Q: What are the target and the starting design?

A: The target is a DUF4440 domain-containing protein from Bacteroidota: MIKKFTLALLFLILFTKHSDAQTRNNLKDINATWQKFYQAFETLDYTLMAQIHSKALIRISNGQNILDYNTYISNYKKRFKDAKKNNSTNNISLRFFERINNDSIASERGIYKLIVHEDKSNEKAYYGQFHVILKKEVGQWKITLDYDSSEFNTIGANDYAKAHGIEALDVFVKN

The starting design is a 69-residue minibinder: MSEEEKEEAKRLFRKRLEELVKGLSDDPEENERIIEEFMELGSLFIESGSKEALRFFYRILKIYFRKLQ

Structure prediction before any mutation:
């Protein structure tokens, strides 16, 4: 009897660790989506943007403008084409305040930093808050709701510095 | 949050979703499917204890549904 209870308690501990491990694995898988997002900007490749967004996308730009998938991806196609013509660079990075997931859906919010014309005289950094919902579609985490806003230019480098980097997974295991 | 508080929060959130969806279409089955989808997200936030995620999600939905009306 005592050995059976001890085994059951050990089994419960293992299940708890699996739950934390599954949350961490989901964060790693979502990070793969974000790495494609970074690569899309770095290489000016709109097709990577198309791959990481759900066809059912709801995009809310600057807290106001609602776009669908086709419009949002078409806008990036034009933007990246123009950037290539101008030899312009785009580098985006995200830091996070909150990363919540289960096995099918995730919610992530934080601060983005976008640097355009890096290392040129007209280099400029842009900051904003983001909140995205991701759903797992055919084994891939895709962005299905995407909100951003600069909050009337009140989001800046200090807000970005306070958020956690993409590799700080343990902060978000067991919120 | 107790299980009772989580269930009450889910009931209140569903009521708010029903009011948001009310003018969206005349198809009650489609409106119910939309509510159920957003309830999955709302439940995730309530179970995680994140008031901030739930408040943001509701704000996003209000912006979205205003445009669709």
């Amino acid at each position: 009897m005592i050995k059976k209870f001890t085994l059951a308690l050990l089994f419960l501990i293992l299940f708890t660790k699996h739950s934390d491990a599954q949350t961490r694995n989901n964060l790693k898988d979502i990070n793969a989506t974000w790495q494609k997002f970074y690569q899309a900007f770095e290489t000016l490749d709109y097709t990577l943007m198309a791959q990481i967004h759900s066809k059912a996308l709801i995009r809310i730009s600057n807290g106001q403008n609602i776009l669908d998938y086709n419009t949002y991806i078409s806008n990036y196609k034009k933007r990246f084409k123009d950037a290539k013509k101008n030899n312009s660079t785009n580098n985006i990075s995200l830091r996070f305040f909150e990363r919540i997931n289960n096995d099918s859906i995730a919610s992530e919010r934080g601060i983005y930093k976008l640097i355009v014309h890096e290392d040129k005289s007209n280099e400029k950094a842009y900051y904003g808050q983001f909140h995205v919902i991701l759903k797992k579609e055919v084994g891939q985490w895709k962005i299905t709701l995407d909100y951003d806003s600069s909050e009337f230019n009140t989001i800046g480098a200090n807000d970005y510095a306070k958020a956690h980097g993409i590799e700080a997974l343990d902060v978000f295991v067991k919120n | 949050m107790s299980e009772e508080e989580k269930e009450e929060a889910k009931r209140l959130f569903r009521k708010r979703l029903e009011e948001l969806v009310k003018g969206l279409s005349d198809d009650p089955e489609e409106n119910e499917r939309i509510i159920e989808e957003f309830m999955e997200l709302g439940s995730l936030f309530i179970e995680s204890g994140s008031k901030e995620a739930l408040r943001f999600f509701y704000r996003i939905l209000k912006i979205y549904f205003r445009k669709l009306q």

Its second and third helices lie across the target's strands, covering a largely hydrophobic surface with charged edges. All structures and outcomes here come from computation and may not reflect real binding.

Q: Binder Glu52 rests against target Arg109. Does mutating it to Leu tighten binding?

A: No, predicted binding is about as tight. Leu only grazes target Glu98 and Arg109, suggesting the charge here is dispensable.

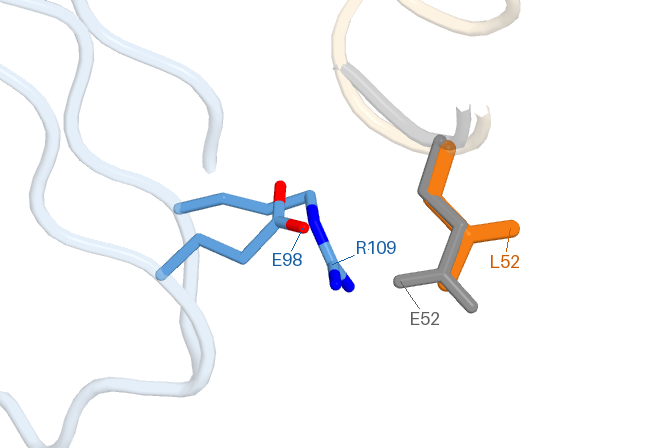
Glu52 to Leu near Glu98 and Arg109, with the old side chain gray, the new one orange and target residues blue. Throughout, dashed lines are the polar contacts of just the one model drawn; a bond that most other predictions lack is treated as absent in the text.

Q: Ser50 hydrogen-bonds to target Glu98. Would Ser50 to Lys be preferred?

A: Neither is favored in the prediction. Lys packs on target Ile100 and bonds to the backbone of Asn175, perhaps an even trade.

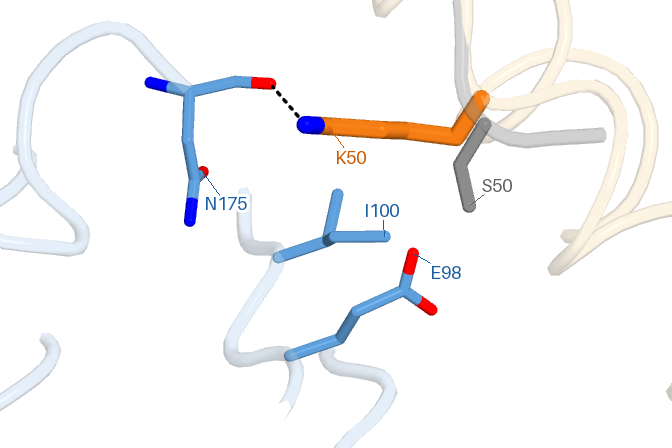
Ser50 to Lys near target Glu98, Ile100 and Asn175.

Q: Take Leu44 to Gln, Glu52 to Asp, Arg59 to Asp and Lys67 to Met. The originals touch, respectively, the target's Ile100 patch, Arg109, Tyr147 with Glu151, and Ile66. Might binding suffer?

A: Yes, poorer binding is expected, with no reliable placement. Asp59 could repel Glu151, though any of these mutations may contribute.

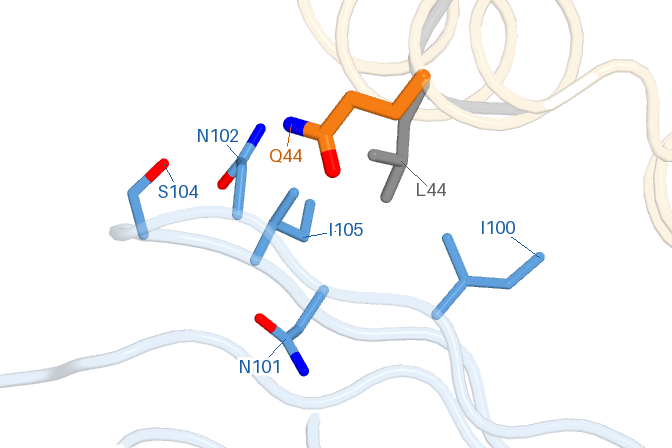
Leu44 to Gln, overlaid on the earlier pose, near target Ile100, Asn102 and Ile105.

Q: Leu44 packs on target Ile100, Asn102 and Ile105. How does Leu44 to His affect affinity?

A: Predicted affinity decreases. His hydrogen-bonds to Asn102 but leaves both isoleucines, and that bond probably cannot repay the lost hydrophobic packing.

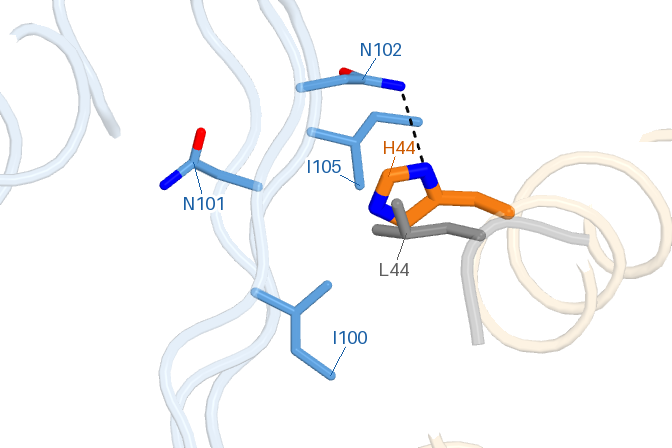
Leu44 to His near target Ile100, Asn102 and Ile105.

Q: Should I expect a boost from Leu44 to Ala, Phe56 to Thr, Ile63 to Phe and Lys67 to Tyr? The first two cover the target's Ile100 patch and Arg109 with His131; the others touch Ile66.

A: No, expect a steep decline, with no dependable pose. Shrinking two packing residues while enlarging two others may spoil the fit.

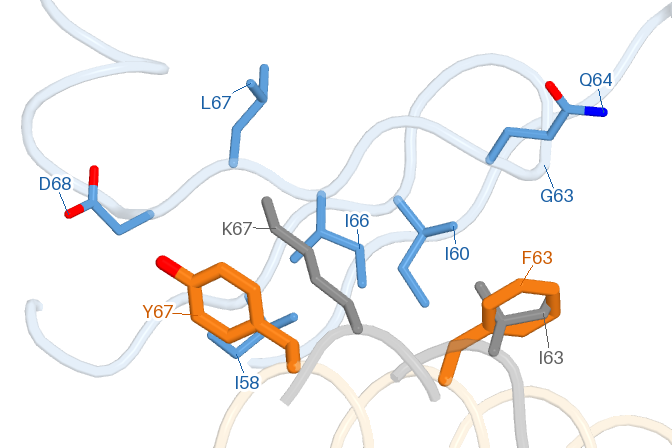
Ile63 to Phe and Lys67 to Tyr near target Ile60, Gln64 and Ile66.

Q: Ser48 touches target Ile100, and Phe56 touches Arg109 and His131. Do Ser48 to Thr and Phe56 to Trp tighten binding?

A: Yes, in the prediction, and this becomes the working design. Thr keeps Ile100, Trp packs on Arg109 and Gln129, and binder Ala53 replaces Ser50 in bonding to target Glu98, through a backbone hydrogen bond. A broader ring may suit arginine's flat end, but neither mutation is isolated.

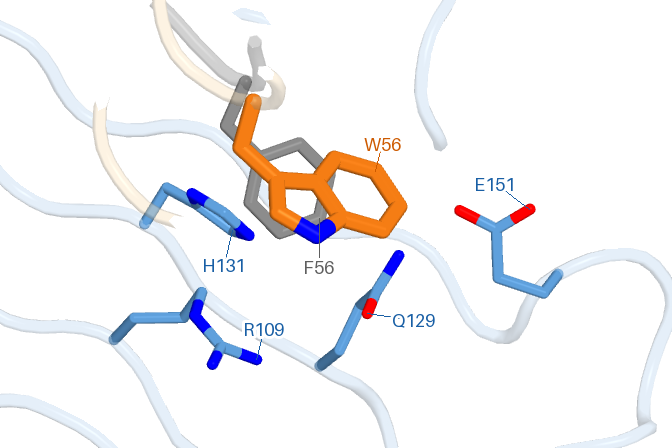
Phe56 to Trp near target Arg109, Gln129 and His131.

Q: Ser50 now only brushes the target, while Arg59 pairs with target Glu151. Would Ser50 to Leu with Arg59 to Lys be preferred?

A: No, the working design is predicted to bind better. Leu reaches target Ile100, but Lys holds no lasting contact and binder Ala53 loses its bond. Arginine's longer reach may matter.

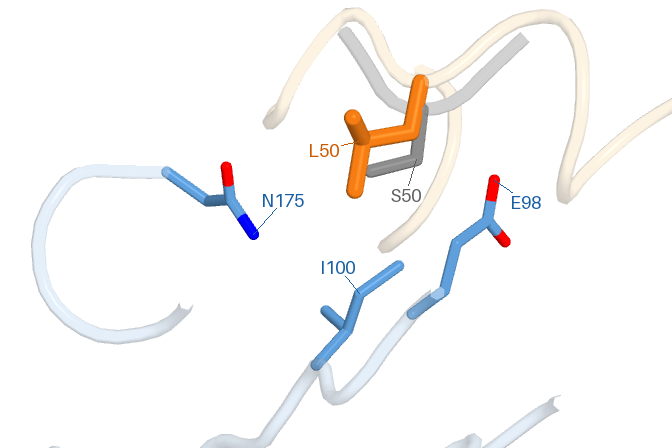
Ser50 to Leu near target Glu98, Ile100 and Asn175.

Q: Might Ser50 to Leu bind more poorly alongside Lys67 to Asn? Lys67 lies on target Ile66.

A: Yes, weaker binding is expected. Leu touches target Ile100, and Asn touches Gln64 and Ile66. Binder Ala53 again loses its bond, casting suspicion on the shared Leu50 without proving it responsible.

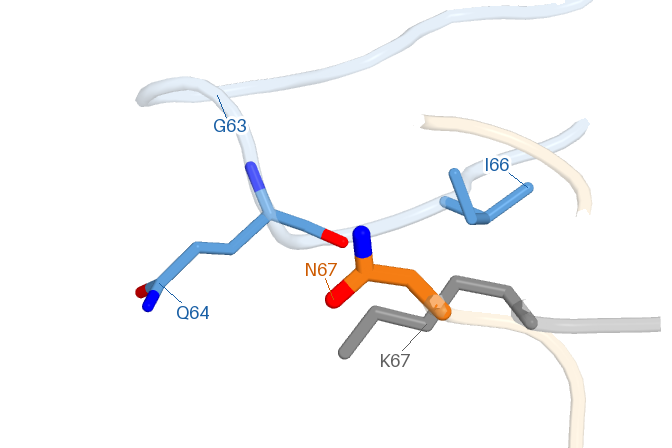
Lys67 to Asn near target Gly63, Gln64 and Ile66.

Q: Phe45 packs on target Ile100 and Ser107. What does Phe45 to Tyr do to affinity?

A: Computed affinity increases, and Tyr45 joins the working design. The ring keeps its packing and adds hydrogen bonds to target Ser107 and His131, so the hydroxyl probably satisfies polar groups within the hydrophobic surface.

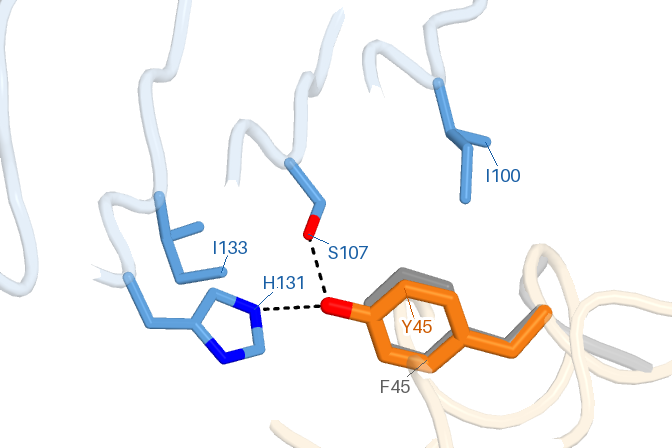
Phe45 to Tyr near target Ile100, Ser107, His131 and Ile133.

Q: Tyr64 covers target Ile58 and Ile66, and Lys67 touches Gln64 and Ile66. Should Tyr64 to Phe with Lys67 to Glu boost binding?

A: No, expect a large decline. Phe keeps both isoleucines, while Glu keeps only Ile66. Such small contact changes don't explain the drop.

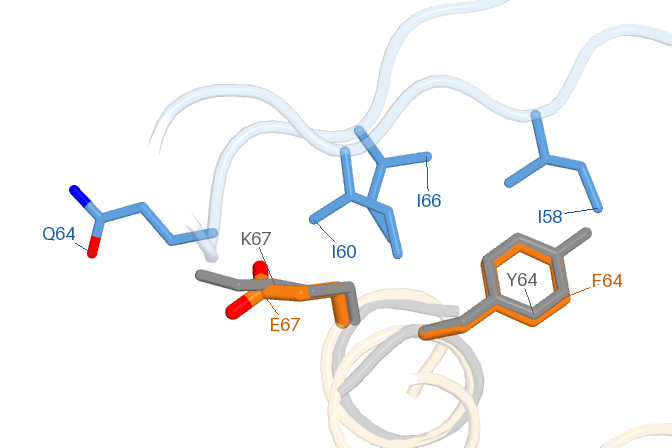
Tyr64 to Phe and Lys67 to Glu near target Ile58, Gln64 and Ile66.

Q: Glu40 hydrogen-bonds to target Ser104, and Phe57 skims His131. Do Glu40 to Gln and Phe57 to Trp bind more tightly?

A: No, far less tightly in the prediction, which finds no trustworthy pose. Trp may crowd the helices, or the lost charge may matter.

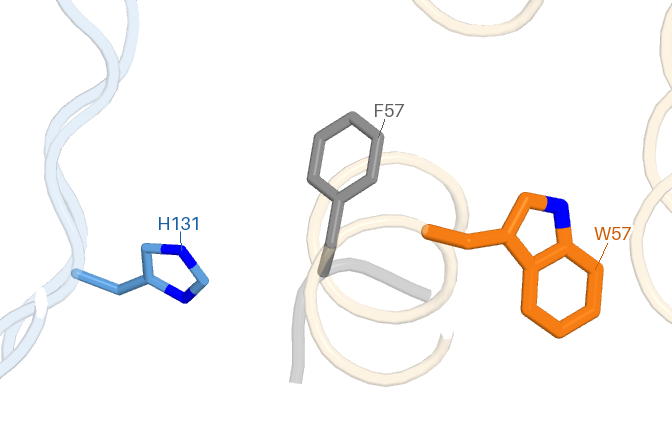
Phe57 to Trp, overlaid on the earlier pose, near target His131.

Q: Glu37 now hardly reaches target Lys135. Would Glu37 to Pro be preferred?

A: Neither is predicted to bind better. Pro is equally peripheral, which may be why this helix-disrupting residue is tolerated.

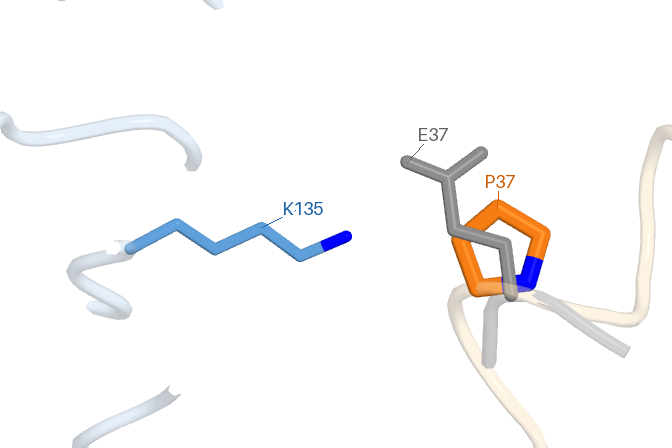
Glu37 to Pro near target Lys135.

Q: Leu44 currently packs on target Ile100 and Asn101. Might Leu44 to Trp bind more poorly?

A: Yes, much poorer binding is expected. The binder shifts, Trp44 finds no stable contact, and binder Trp56 leaves target Arg109 and Gln129. The large ring apparently doesn't fit in this setting.

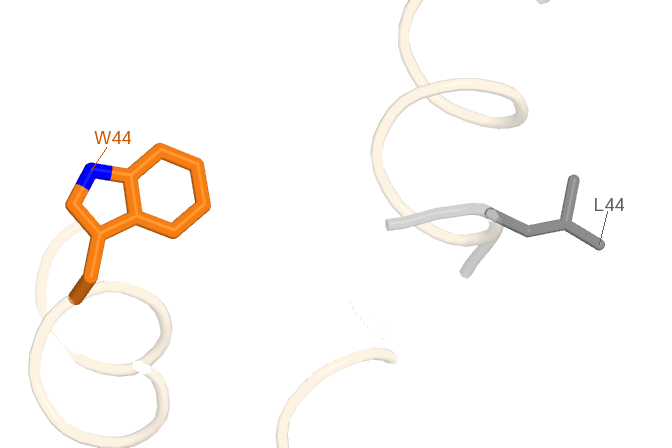
Leu44 to Trp, with the old binder overlaid on the new pose.

Q: How do Ser50 to Ala, Glu52 to Arg, Ala53 to Leu and Tyr64 to Phe affect affinity? The first two barely meet the target, Ala53 bonds to target Glu98, and Tyr64 covers Ile58 and Ile66.

A: Predicted affinity falls sharply, and the binder docks differently. Ala50 and Arg52 lack steady contacts, Leu53 brushes target Gln64 through Ile66, and Phe64 sits on target Ala56 and Ile58. Crowding by Leu53 or repulsion between Arg52 and target Arg109 could contribute.

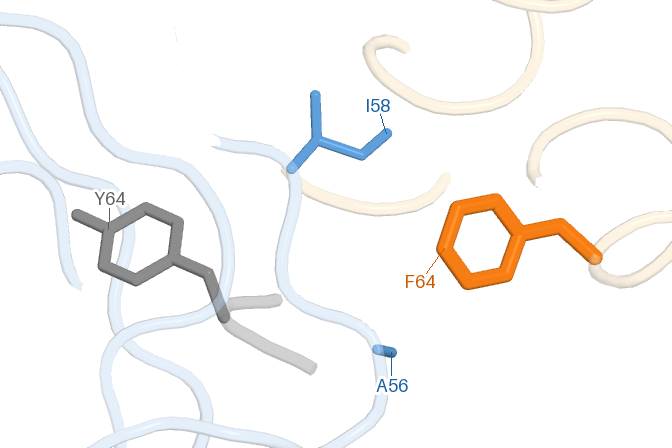
Tyr64 to Phe near target Ala56 and Ile58, with the old binder overlaid on the new pose.

Q: Should I expect a boost from Glu37 to Gln, Leu44 to Trp, Thr48 to Ser and Lys67 to Leu? Glu37 and Thr48 graze the target, Leu44 touches target Ile100 and Asn101, and Lys67 touches Gln64 and Ile66.

A: Yes, a large boost is predicted, and all four enter the working design. Trp44 spreads over target Ile100 to Asn102 and Ile105 to Ser107, hydrogen-bonding to Asn102. Leu67 keeps the contacts of Lys, while Gln37 and Ser48 stay marginal. Since Trp44 alone scored badly, context matters: the smaller Ser48, one turn away, may make room, though that isn't isolated.

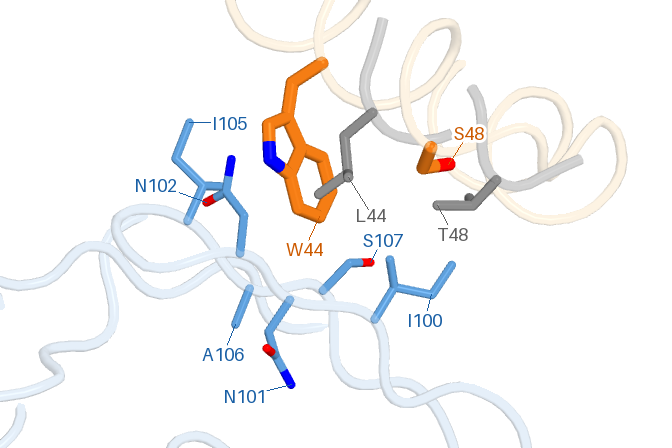
Leu44 to Trp and Thr48 to Ser near target Ile100, Asn102, Ile105 and Ser107.

Q: Leu41 packs on target Ile105 and Ile133. Does Leu41 to Thr tighten binding?

A: No, modelled binding weakens. Thr keeps only Ile105, and binder Trp44 and Tyr45 lose their bonds to target Asn102 and His131. Leucine probably helps seat both rings.

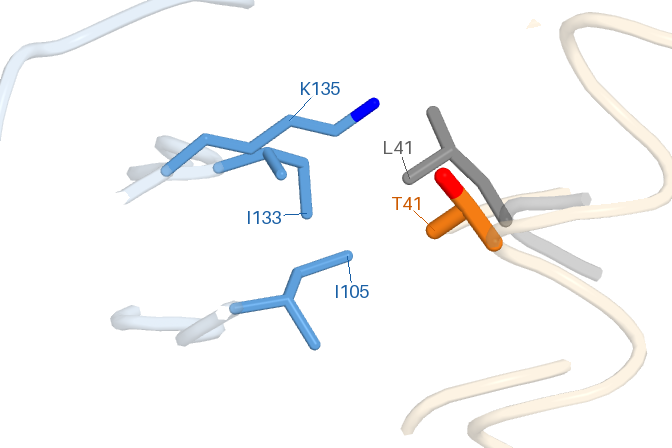
Leu41 to Thr near target Ile105, Ile133 and Lys135.

Q: Which design is best overall?

A: The one carrying Gln37, Trp44, Tyr45, Trp56 and Leu67, predicted to bind far better than the start: MSEEEKEEAKRLFRKRLEELVKGLSDDPEENERIIEQFMELGSWYIESGSKEALRWFYRILKIYFRLLQ

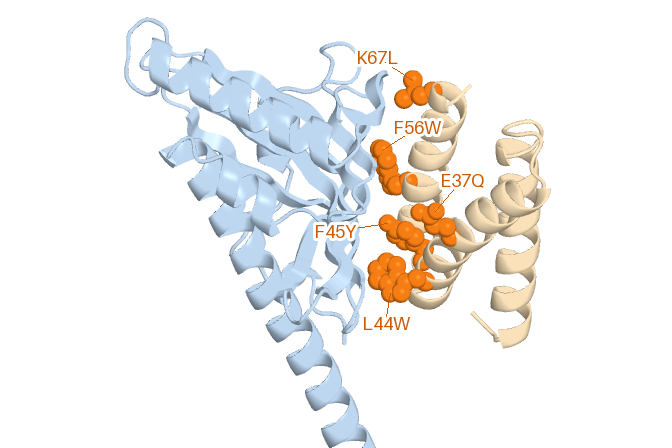
The final complex, with the target pale blue, the binder pale orange and changed side chains as orange spheres.

Q: What does this target want from a binder?

A: The predictions favor hydrophobic coverage with well-placed hydrogen bonds. On the second helix, that means Leu41 on target Ile105 and Ile133, Tyr45 bonding to Ser107 and His131, and Trp44 on the Ile100 patch, though only with suitable accompanying residues.

On the third helix, the favored design sets Trp56 against target Arg109, Ile60 on Leu145 and Tyr147, and Tyr64 and Leu67 over Ile66. At the edge, binder Arg59 pairs with target Glu151. Binder positions 37 and 52 appear more tolerant.

The predictions disfavor Thr41, His44 and Trp44 introduced alone. Leu50, Phe64 and replacements for Arg59 also warrant caution, although they appear only in combinations.